# Designing a nanobody against a GFA family protein from Sphingomonas

## The starting design and how it sits

The target is a GFA family protein from Sphingomonas, and the binder is a nanobody, a single antibody domain that makes contact mainly through three loops, CDR1 to CDR3. Both chains are numbered sequentially.

Target sequence: MTGGSCHCGTVRFTVPAPPVEVTECHCSICTKLGSLCCYYPPDQFAITQGEAELSIYQWGDRLLDFRFCSRCSAMIGWRIHPGLEEECYPGRVGAKVGVNARLIDGIDARTLPRRVIDGPPD

Starting nanobody: EVQLLESGGGLVQPGGSLRLSCAASGRTDFIYYIGWFRQAPGKGREFVATIGWKRGKTYYGDSVKGRFTISRDNSKNTAYLQMNSLRAEDTAVYYCAALFIGFLSYDDEDDYNYWGQGTQVTVSS

Here is the predicted structure of the unmutated complex.
């Protein structure tokens, strides 16, 4: 298990292992956030501390909840908005959450191999 | 939910051309990519091409670069795959697929949310 946190320590999470690759998304949201994304199955990502302290941001089609620490504003990741999982992943097969790899302990996400995508339109 | 309907498959000689169509209906407002995957007998699905539904950027698998062109007509909610210089190894069932979450990998079949039933392309002399 590998840990991660926001800057102030209020929100903590675990993932099974650090990523070996990150995705740099060039959509307007991710460009302004500066995030480097990696992906895990939803059942392998856990908020271990501070879940009640998360703020939610939605944009566009409102499929995803972007989740932030409400205290320090660090972007934790995204998930499918609750109630939309079956529409996006019938039978829940292949579902993923996005995690900001910059917050994962023990790695420097900037040095990992990087895939660039355009991401969602505004 | 989204429904995808492929058409345009068939039998063609080596060096020939085909154009596949994928008509999308339903919640097309959720679509970020429409793409094509193919599956030859006894093999796994292989990424062929995908196009960004709103911005039109295209991506191709290495085995088809320079021979296949993906395009779209948003007024008809339809993506097209123009396949030129066809070879025997292009023989496969071609599946149209839609990806709703543009933060995921456009070339990973497991990330695509909805799939068509497939159309057979056969390249033989």
């Amino acid at each position: 298990m590998t840990g991660g946190s926001c800057h102030c320590g209020t929100v903590r999470f675990t993932v099974p292992a650090p990523p070996v690759e990150v995705t740099e998304c060039h959509c307007s949201i991710c460009t302004k956030l500066g995030s480097l994304c990696c992906y895990y199955p939803p059942d392998q990502f856990a908020i271990t501390q501070g879940e009640a302290e998360l703020s939610i941001y939605q944009w566009g089609d409102r499929l995803l909840d972007f989740r932030f620490c409400s205290r320090c504003s660090a972007m934790i990741g995204w998930r499918i908005h609750p109630g939309l999982e079956e529409e996006c992943y019938p039978g829940r097969v292949g579902a993923k959450v996005g995690v900001n790899a910059r917050l994962i302990d023990g790695i420097d996400a900037r040095t990992l191999p990087r895939r660039v995508i355009d991401g969602p339109p505004d | 939910e989204v429904q995808l309907l492929e058409s345009g498959g068939g039998l063609v000689q080596p060096g020939g051309s085909l154009r596949l169509s994928c008509a999308a209906s339903g919640r097309t407002d959720f679509i970020y990519y429409i793409g094509w995957f193919r599956q030859a007998p006894g093999k796994g699905r292989e990424f062929v091409a995908t196009i960004g539904w709103k911005r039109g950027k295209t991506y191709y698998g290495d085995s088809v670069k320079g021979r296949f062109t993906i395009s779209r007509d948003n007024s008809k909610n339809t993506a097209y795959l123009q396949m030129n210089s066809l070879r025997a190894e292009d023989t496969a069932v071609y599946y149209c697929a839609a990806l709703f979450i543009g933060f995921l990998s456009y070339d990973d079949e497991d990330d695509y949310n909805y799939w068509g039933q497939g159309t057979q392309v056969t390249v033989s002399s």

In the starting model, CDR3 did most of the work. Binder Phe103 reached into a pocket formed by target Cys25, Cys27, Cys30, Leu64, Phe66, Trp78 and Pro120, while Ile101 lay beside it on Leu64 and Trp78. Farther along the loop, Asn113 and Tyr114 met the target's 87–90 stretch. CDR1 and CDR2 covered the target's C-terminal tail, where binder Lys57 paired with Asp118.

Structures and outcomes alike are computed, not measured: every effect described below comes from how a structure prediction model scored the interface. Each step was compared with the current lead, the best design so far.

## CDR1 and the edge of the interface

The first step joined two substitutions, Y32N/D111N. The pair is predicted to be beneficial, and it became the current lead. Binder Tyr32 had rested on target Pro120 and Pro121; Asn32 touched only Pro120. Asp111 had formed a salt bridge with target Lys96, which Asn111 replaced with a hydrogen bond. Neither change adds contact, so the contacts do not explain the gain.

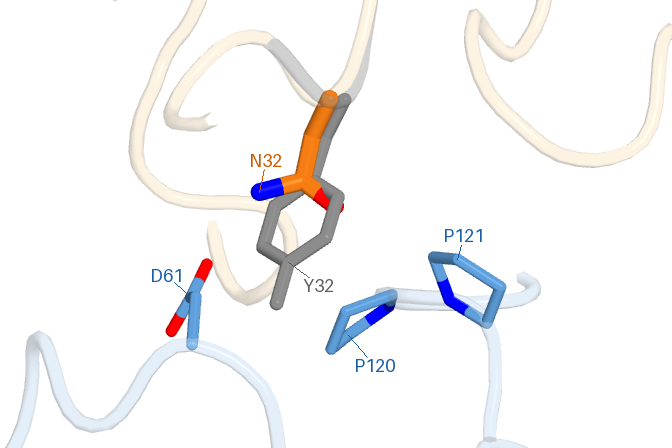
Close-up of Y32N, with the old side chain in gray, the new one in orange and target residues Asp61, Pro120 and Pro121 in blue. Here and below, any dashes link polar atoms that lie close in one sampled model; the text counts only contacts that most of the models share.

The next step tested F30Y in CDR1. It is predicted to be neutral, and the lead stayed as it was. Phe30 sat against target Leu63 and Glu87; Tyr30 kept both and also met Asp61, while binder Ile101 lost its contact with Ile80. Both side chains are aromatic and similar in size, which probably accounts for the small effect.

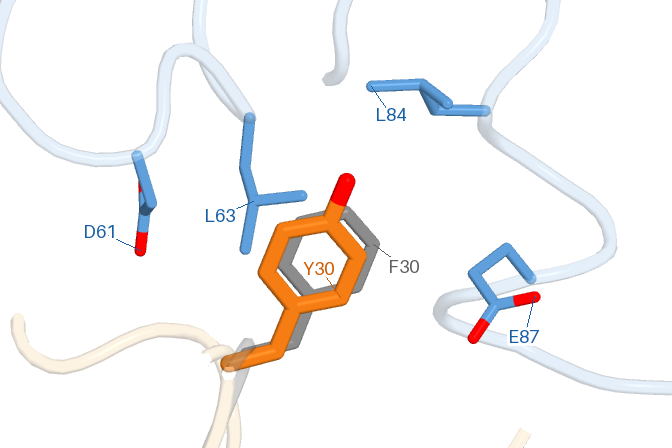
Close-up of F30Y beside target residues Asp61, Leu63, Leu84 and Glu87.

## The tip of CDR3 in the pocket

F103H changed the residue deepest in the pocket. The calculation favored it, and His103 was carried forward. The side chain gave up the target's three cysteines but stayed against Leu64, Phe66, Trp78 and Pro120, and the residue's own backbone still hydrogen-bonded to Tyr39. Perhaps a smaller, more polar aromatic ring suits this pocket better.

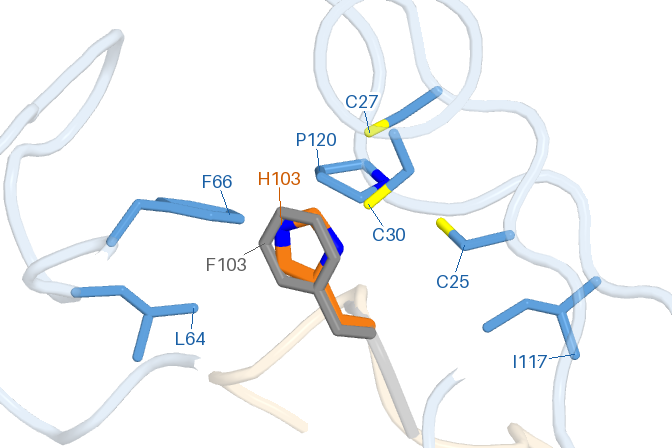
Close-up of F103H in the pocket, with target residues Cys25, Cys27, Cys30, Leu64, Phe66, Ile117 and Pro120.

G102S/Y114F followed. Together they are predicted to be neutral, and neither was kept. Ser102 gained a contact with target Pro120. Phe114 lost the hydrogen bond that Tyr114 had made to the backbone of Glu87, but it held on to Pro90 and added Cys88. A new salt bridge from binder Arg27 to Glu87 may have helped offset the loss.

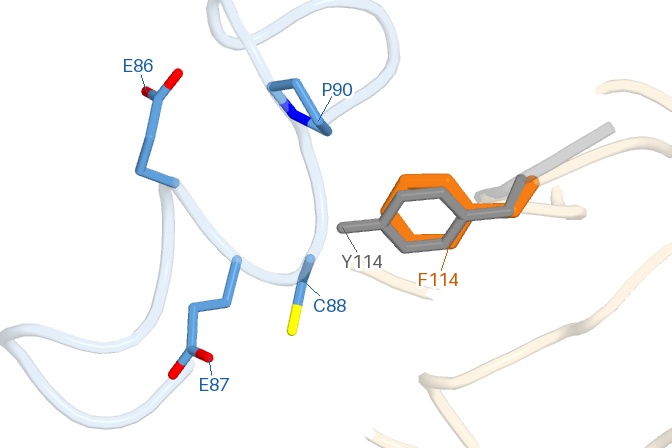
Close-up of Y114F near target residues Glu86, Glu87, Cys88 and Pro90.

D110N, toward the far end of CDR3, is also predicted to be neutral, so the lead was unchanged. Asp110 came only loosely near target Gly94, and Asn110 only loosely near Lys96. With so little contact on either side, a small effect is unsurprising.

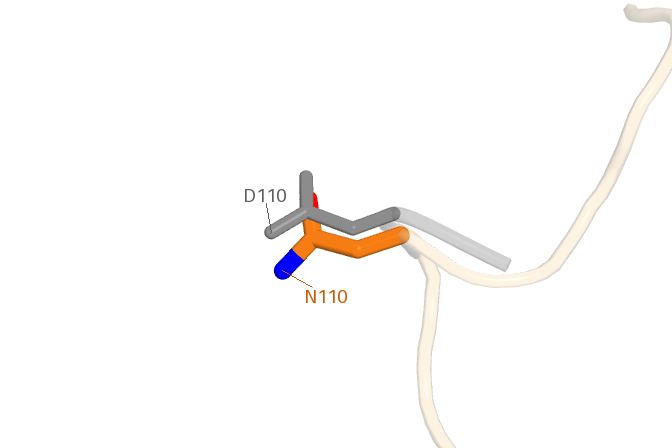
Close-up of D110N, where no target residue is close enough to be drawn.

## The target's 87–90 stretch

F30Y was then paired with N113S. The combination is predicted to be beneficial and became the current lead. Tyr30 kept Phe30's contacts with target Leu63 and Glu87. Ser113 kept the hydrogen bond to the backbone of Cys88 and now touched Tyr89. Nearby, Asn111 gained a hydrogen bond from its own backbone to Tyr89. F30Y alone had been neutral on an earlier lead, which points toward N113S without proving it; a compact polar residue may fit well here.

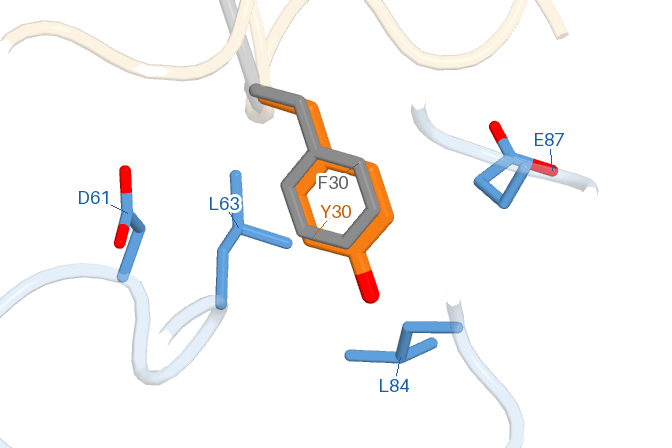
Close-up of F30Y, drawn with target residues Asp61, Leu63, Leu84 and Glu87.

I101L/S113K came next. The calculation strongly disfavored the pair, and the lead stood. Leu101 lost Trp78, though it gained Ile80 and Tyr89. Lys113 lost the hydrogen bond to the backbone of Cys88, and Asn111 lost its bond to Tyr89. The larger, charged lysine may have disturbed this stretch, but the two substitutions cannot be separated.

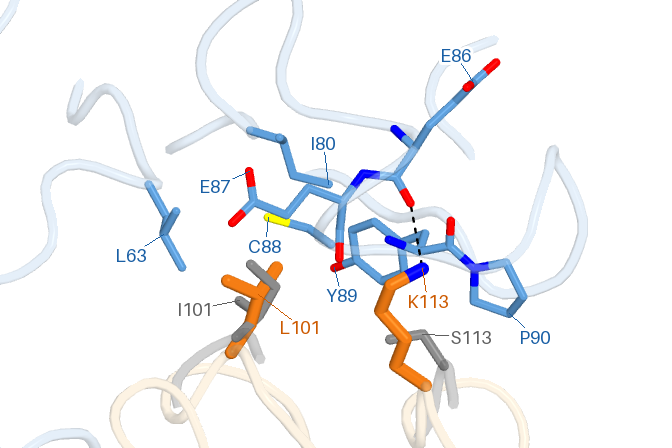
Close-up of I101L and S113K with target residues Leu63, Ile80, Glu86, Glu87, Cys88, Tyr89 and Pro90.

## Arg115 and Asp118 on the target

S105G removed a side chain in the middle of CDR3. The result is predicted to be neutral, and Ser105 stayed. In the current lead, that serine only grazed target Thr23, Arg115 and Ile117, so there was probably little to lose.

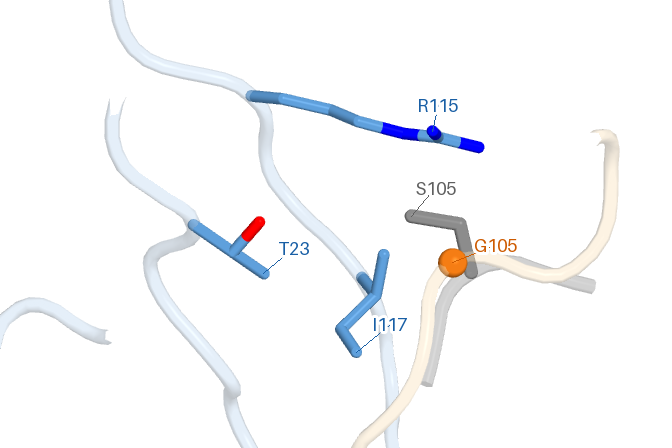
Close-up of S105G near target residues Thr23, Arg115 and Ile117.

K57S, in CDR2, is likewise predicted to be neutral and was not kept. Lys57 had a salt bridge with target Asp118, which Ser57 exchanged for a hydrogen bond; binder Arg55 also gained a hydrogen bond to the backbone of Gly119. One polar contact may simply have stood in for another.

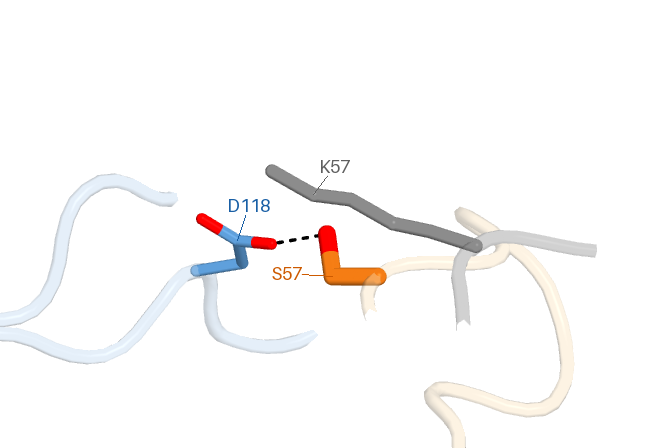
Close-up of K57S beside target residue Asp118.

F100Y/Y114S altered both sides of CDR3. The pair is predicted to be deleterious, and the lead remained. Tyr100 kept Cys88, trading Glu87 for Tyr89. Ser114 lost all steady contact, including the hydrogen bond to the backbone of Glu87 and the surface of Pro90. Serine is probably too small to replace tyrosine there, though F100Y may have contributed.

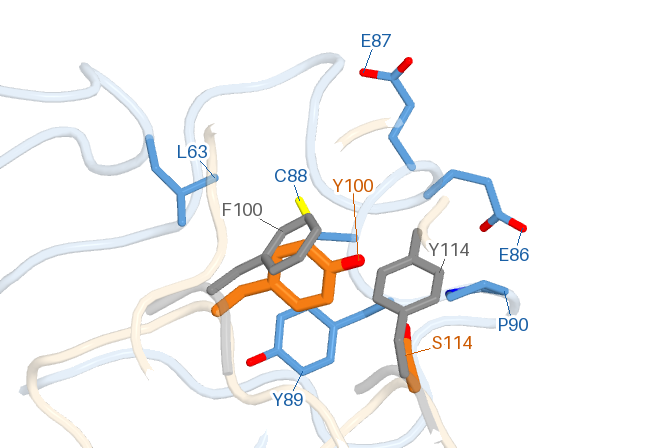
Close-up of F100Y and Y114S with target residues Leu63, Glu86, Glu87, Cys88, Tyr89 and Pro90.

G52N/S105P combined a CDR2 substitution with one in CDR3. The calculation favored them, and both entered the current lead. Gly52 had made no steady contact; Asn52 hydrogen-bonded to target Asp118 and to the backbone of Gly119. Pro105 settled against Tyr39 and Arg115. Lys57 lost its salt bridge with Asp118. New polar contacts from Asn52 are a plausible source of the gain, but Pro105 may share in it.

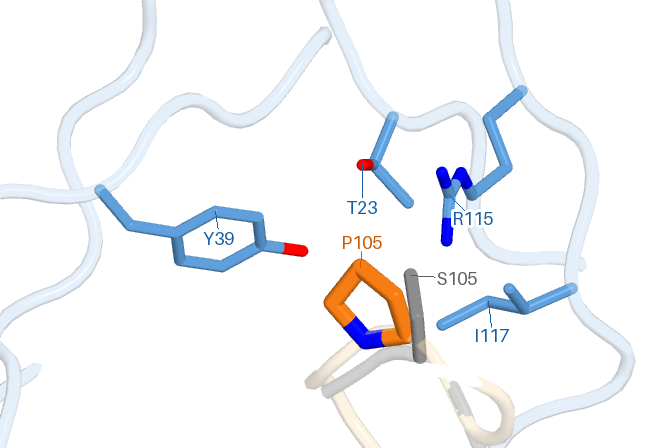
Close-up of S105P with target residues Thr23, Tyr39, Arg115 and Ile117.

D108E lengthened an acidic side chain in CDR3. It is predicted to be neutral and was left out. Glu108 formed a salt bridge with target Arg115 but also came close to Glu21, which carries the same charge. Attraction and repulsion may have roughly cancelled.

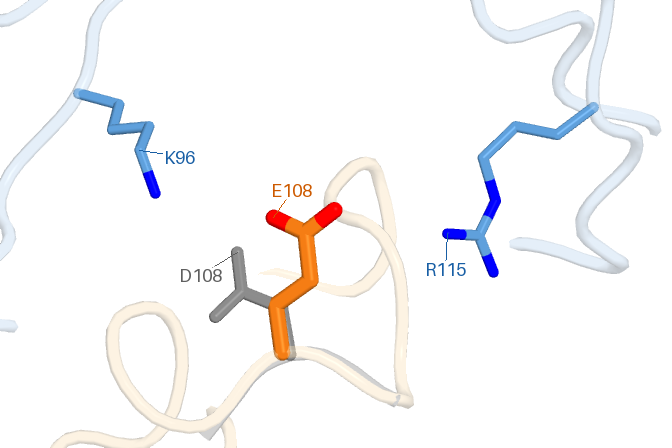
Close-up of D108E near target residues Lys96 and Arg115.

## The pocket and the 87–90 stretch together

H103I/Y114W is predicted to be deleterious, so His103 and Tyr114 stayed. Ile103 kept the histidine's contacts and added target Cys25, while Trp114 preserved both the hydrogen bond to the backbone of Glu87 and the contact with Pro90. Losses appeared elsewhere: Arg55 and Tyr59 no longer touched Asp118, and Asn111 lost its backbone bond to Tyr89. The contacts at the two changed positions do not explain the result.

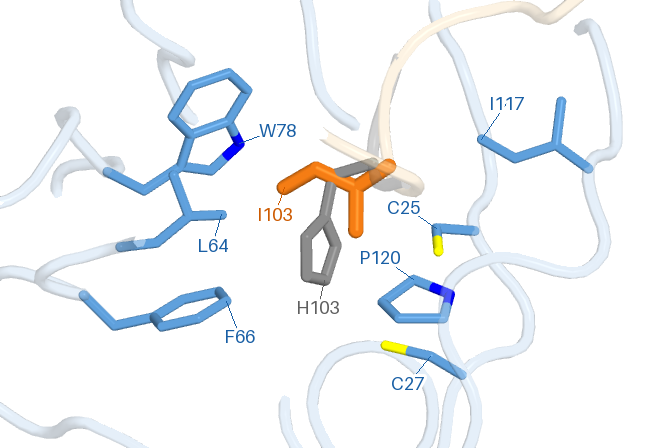
Close-up of H103I with target residues Cys25, Cys27, Leu64, Phe66, Trp78, Ile117 and Pro120.

K54F/S113L was strongly disfavored by the calculation, and the lead did not change. Phe54 still rested on target Pro121. Leu113 touched Cys88 and Tyr89 but lost the hydrogen bond to the backbone of Cys88, and Asn111 again lost its bond to Tyr89. A nonpolar side chain cannot replace serine's hydrogen bond, which may matter here, although K54F is not cleared.

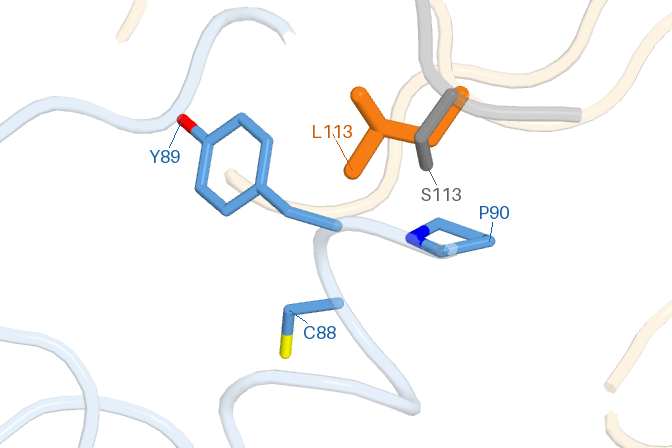
Close-up of S113L near target residues Cys88, Tyr89 and Pro90.

## CDR2 and the target's C-terminal tail

K57S was tested again, now on a lead carrying Asn52 and Pro105. This time it is predicted to be beneficial, and Ser57 joined the current lead. Lys57 had only been lying against target Asp118, with no salt bridge left to lose; Ser57 made a hydrogen bond to it. Binder Tyr33 also gained a hydrogen bond to the backbone of Gly119, and Lys54 a salt bridge with Asp61. The different starting contacts may explain why the outcome differed from the earlier test.

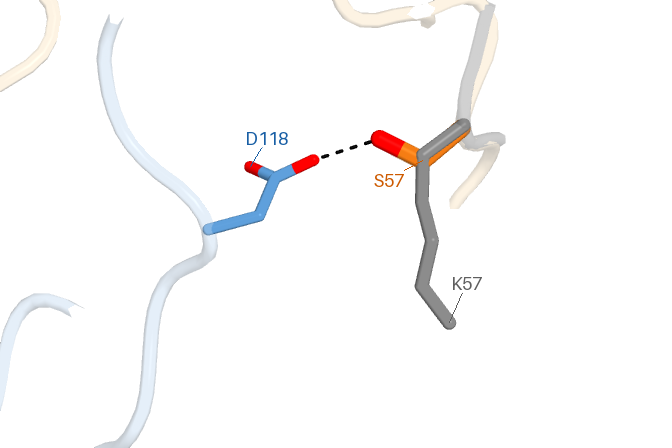
Close-up of K57S and target residue Asp118 in the later lead.

Y30R/R55G is predicted to be deleterious, and neither substitution was kept. Arg30 gained a salt bridge with target Glu87. Gly55, however, lost everything Arg55 had supplied: hydrogen bonds to the backbone of Asp118, Gly119 and Pro120, and a salt bridge with Asp122. Losing a positive charge beside this acidic tail is a likely cause, though Y30R was not tested alone.

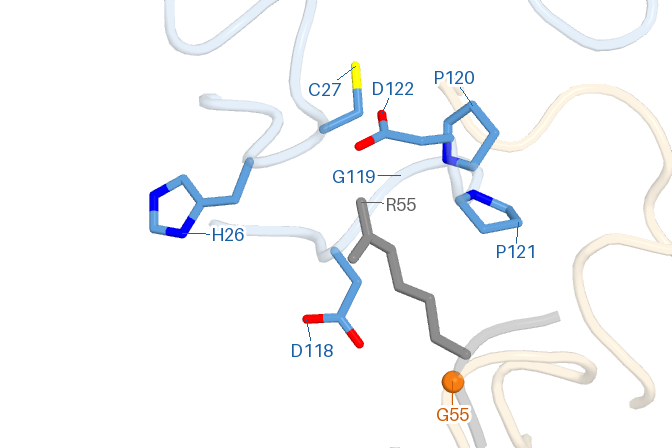
Close-up of R55G with target residues His26, Cys27, Asp118, Gly119, Pro120, Pro121 and Asp122.

## The ends of CDR3 and Tyr33

D107V/Y114W is predicted to be neutral, leaving the lead in place. Val107 could not keep Asp107's salt bridge with target Arg115, but neighboring Asp108 formed one instead, which may have compensated. Trp114 again kept tyrosine's contacts with Glu87 and Pro90.

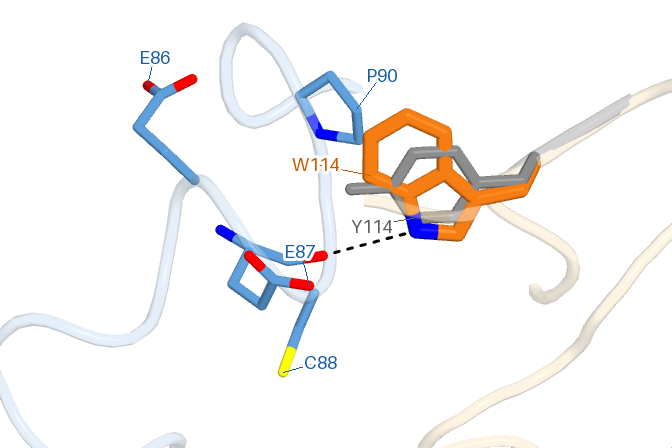
Close-up of Y114W near target residues Glu86, Glu87, Cys88 and Pro90.

Y33Q/H103W is predicted to be deleterious, and the lead held. Gln33 lost Tyr33's hydrogen bonds to target Asp118 and the backbone of Gly119. Trp103 kept the histidine's contacts and added Cys25 and Cys27. The lost polar contacts at position 33 could account for the drop, but the bulkier ring in the pocket may also have hurt.

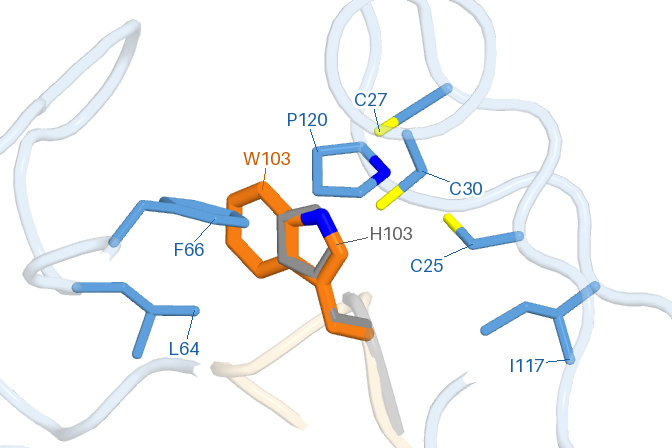
Close-up of H103W with target residues Cys25, Cys27, Cys30, Leu64, Phe66, Ile117 and Pro120.

## The overall best design

Best design: EVQLLESGGGLVQPGGSLRLSCAASGRTDYINYIGWFRQAPGKGREFVATINWKRGSTYYGDSVKGRFTISRDNSKNTAYLQMNSLRAEDTAVYYCAALFIGHLPYDDEDNYSYWGQGTQVTVSS

This is the lead that K57S completed. It carries F30Y, Y32N, G52N, K57S, F103H, S105P, D111N and N113S, and is predicted to be far better than the starting design, with a confidently modelled interface. Whether it binds in reality is unknown.

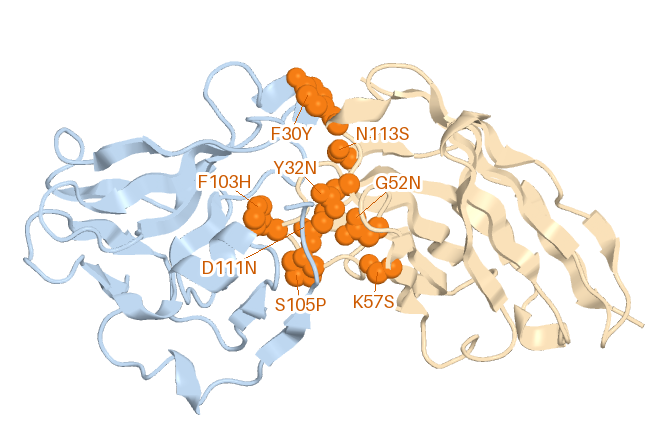
The whole final complex, with the target in pale blue, the binder in pale orange and the side chains that differ from the start as orange spheres.

## What this target wants from a binder

In the pocket lined by Leu64, Phe66, Trp78 and Pro120, the predictions favor histidine at binder position 103. It improved on phenylalanine in a direct test; isoleucine and tryptophan appeared only in disfavored pairs. More contact with the cysteines did not bring a better result. Ile101 beside it is worth keeping, though leucine was tested only alongside S113K.

Against the 87–90 stretch, position 113 seems to want a small polar side chain that bonds to the backbone of Cys88. Lysine and leucine both coincided with large predicted losses, each with a partner. Position 114 seems to need a large aromatic ring: phenylalanine and tryptophan each appeared in a neutral pair, while serine appeared in a disfavored one.

At the C-terminal tail, the predictions favor polar groups around Asp118 and Gly119: Asn52, Ser57 and Tyr33, with Arg55 adding positive charge near Asp118 and Asp122. Ser57 helped only once the surrounding contacts had changed, so a neutral substitution can merit a second test on a new lead.

Positions 105, 108 and 110 tolerated single substitutions, so they look like places to adjust other properties. The main things to avoid are bulk or lost polarity at 113, a small side chain at 114, and stripping polar or charged groups from the side facing the tail.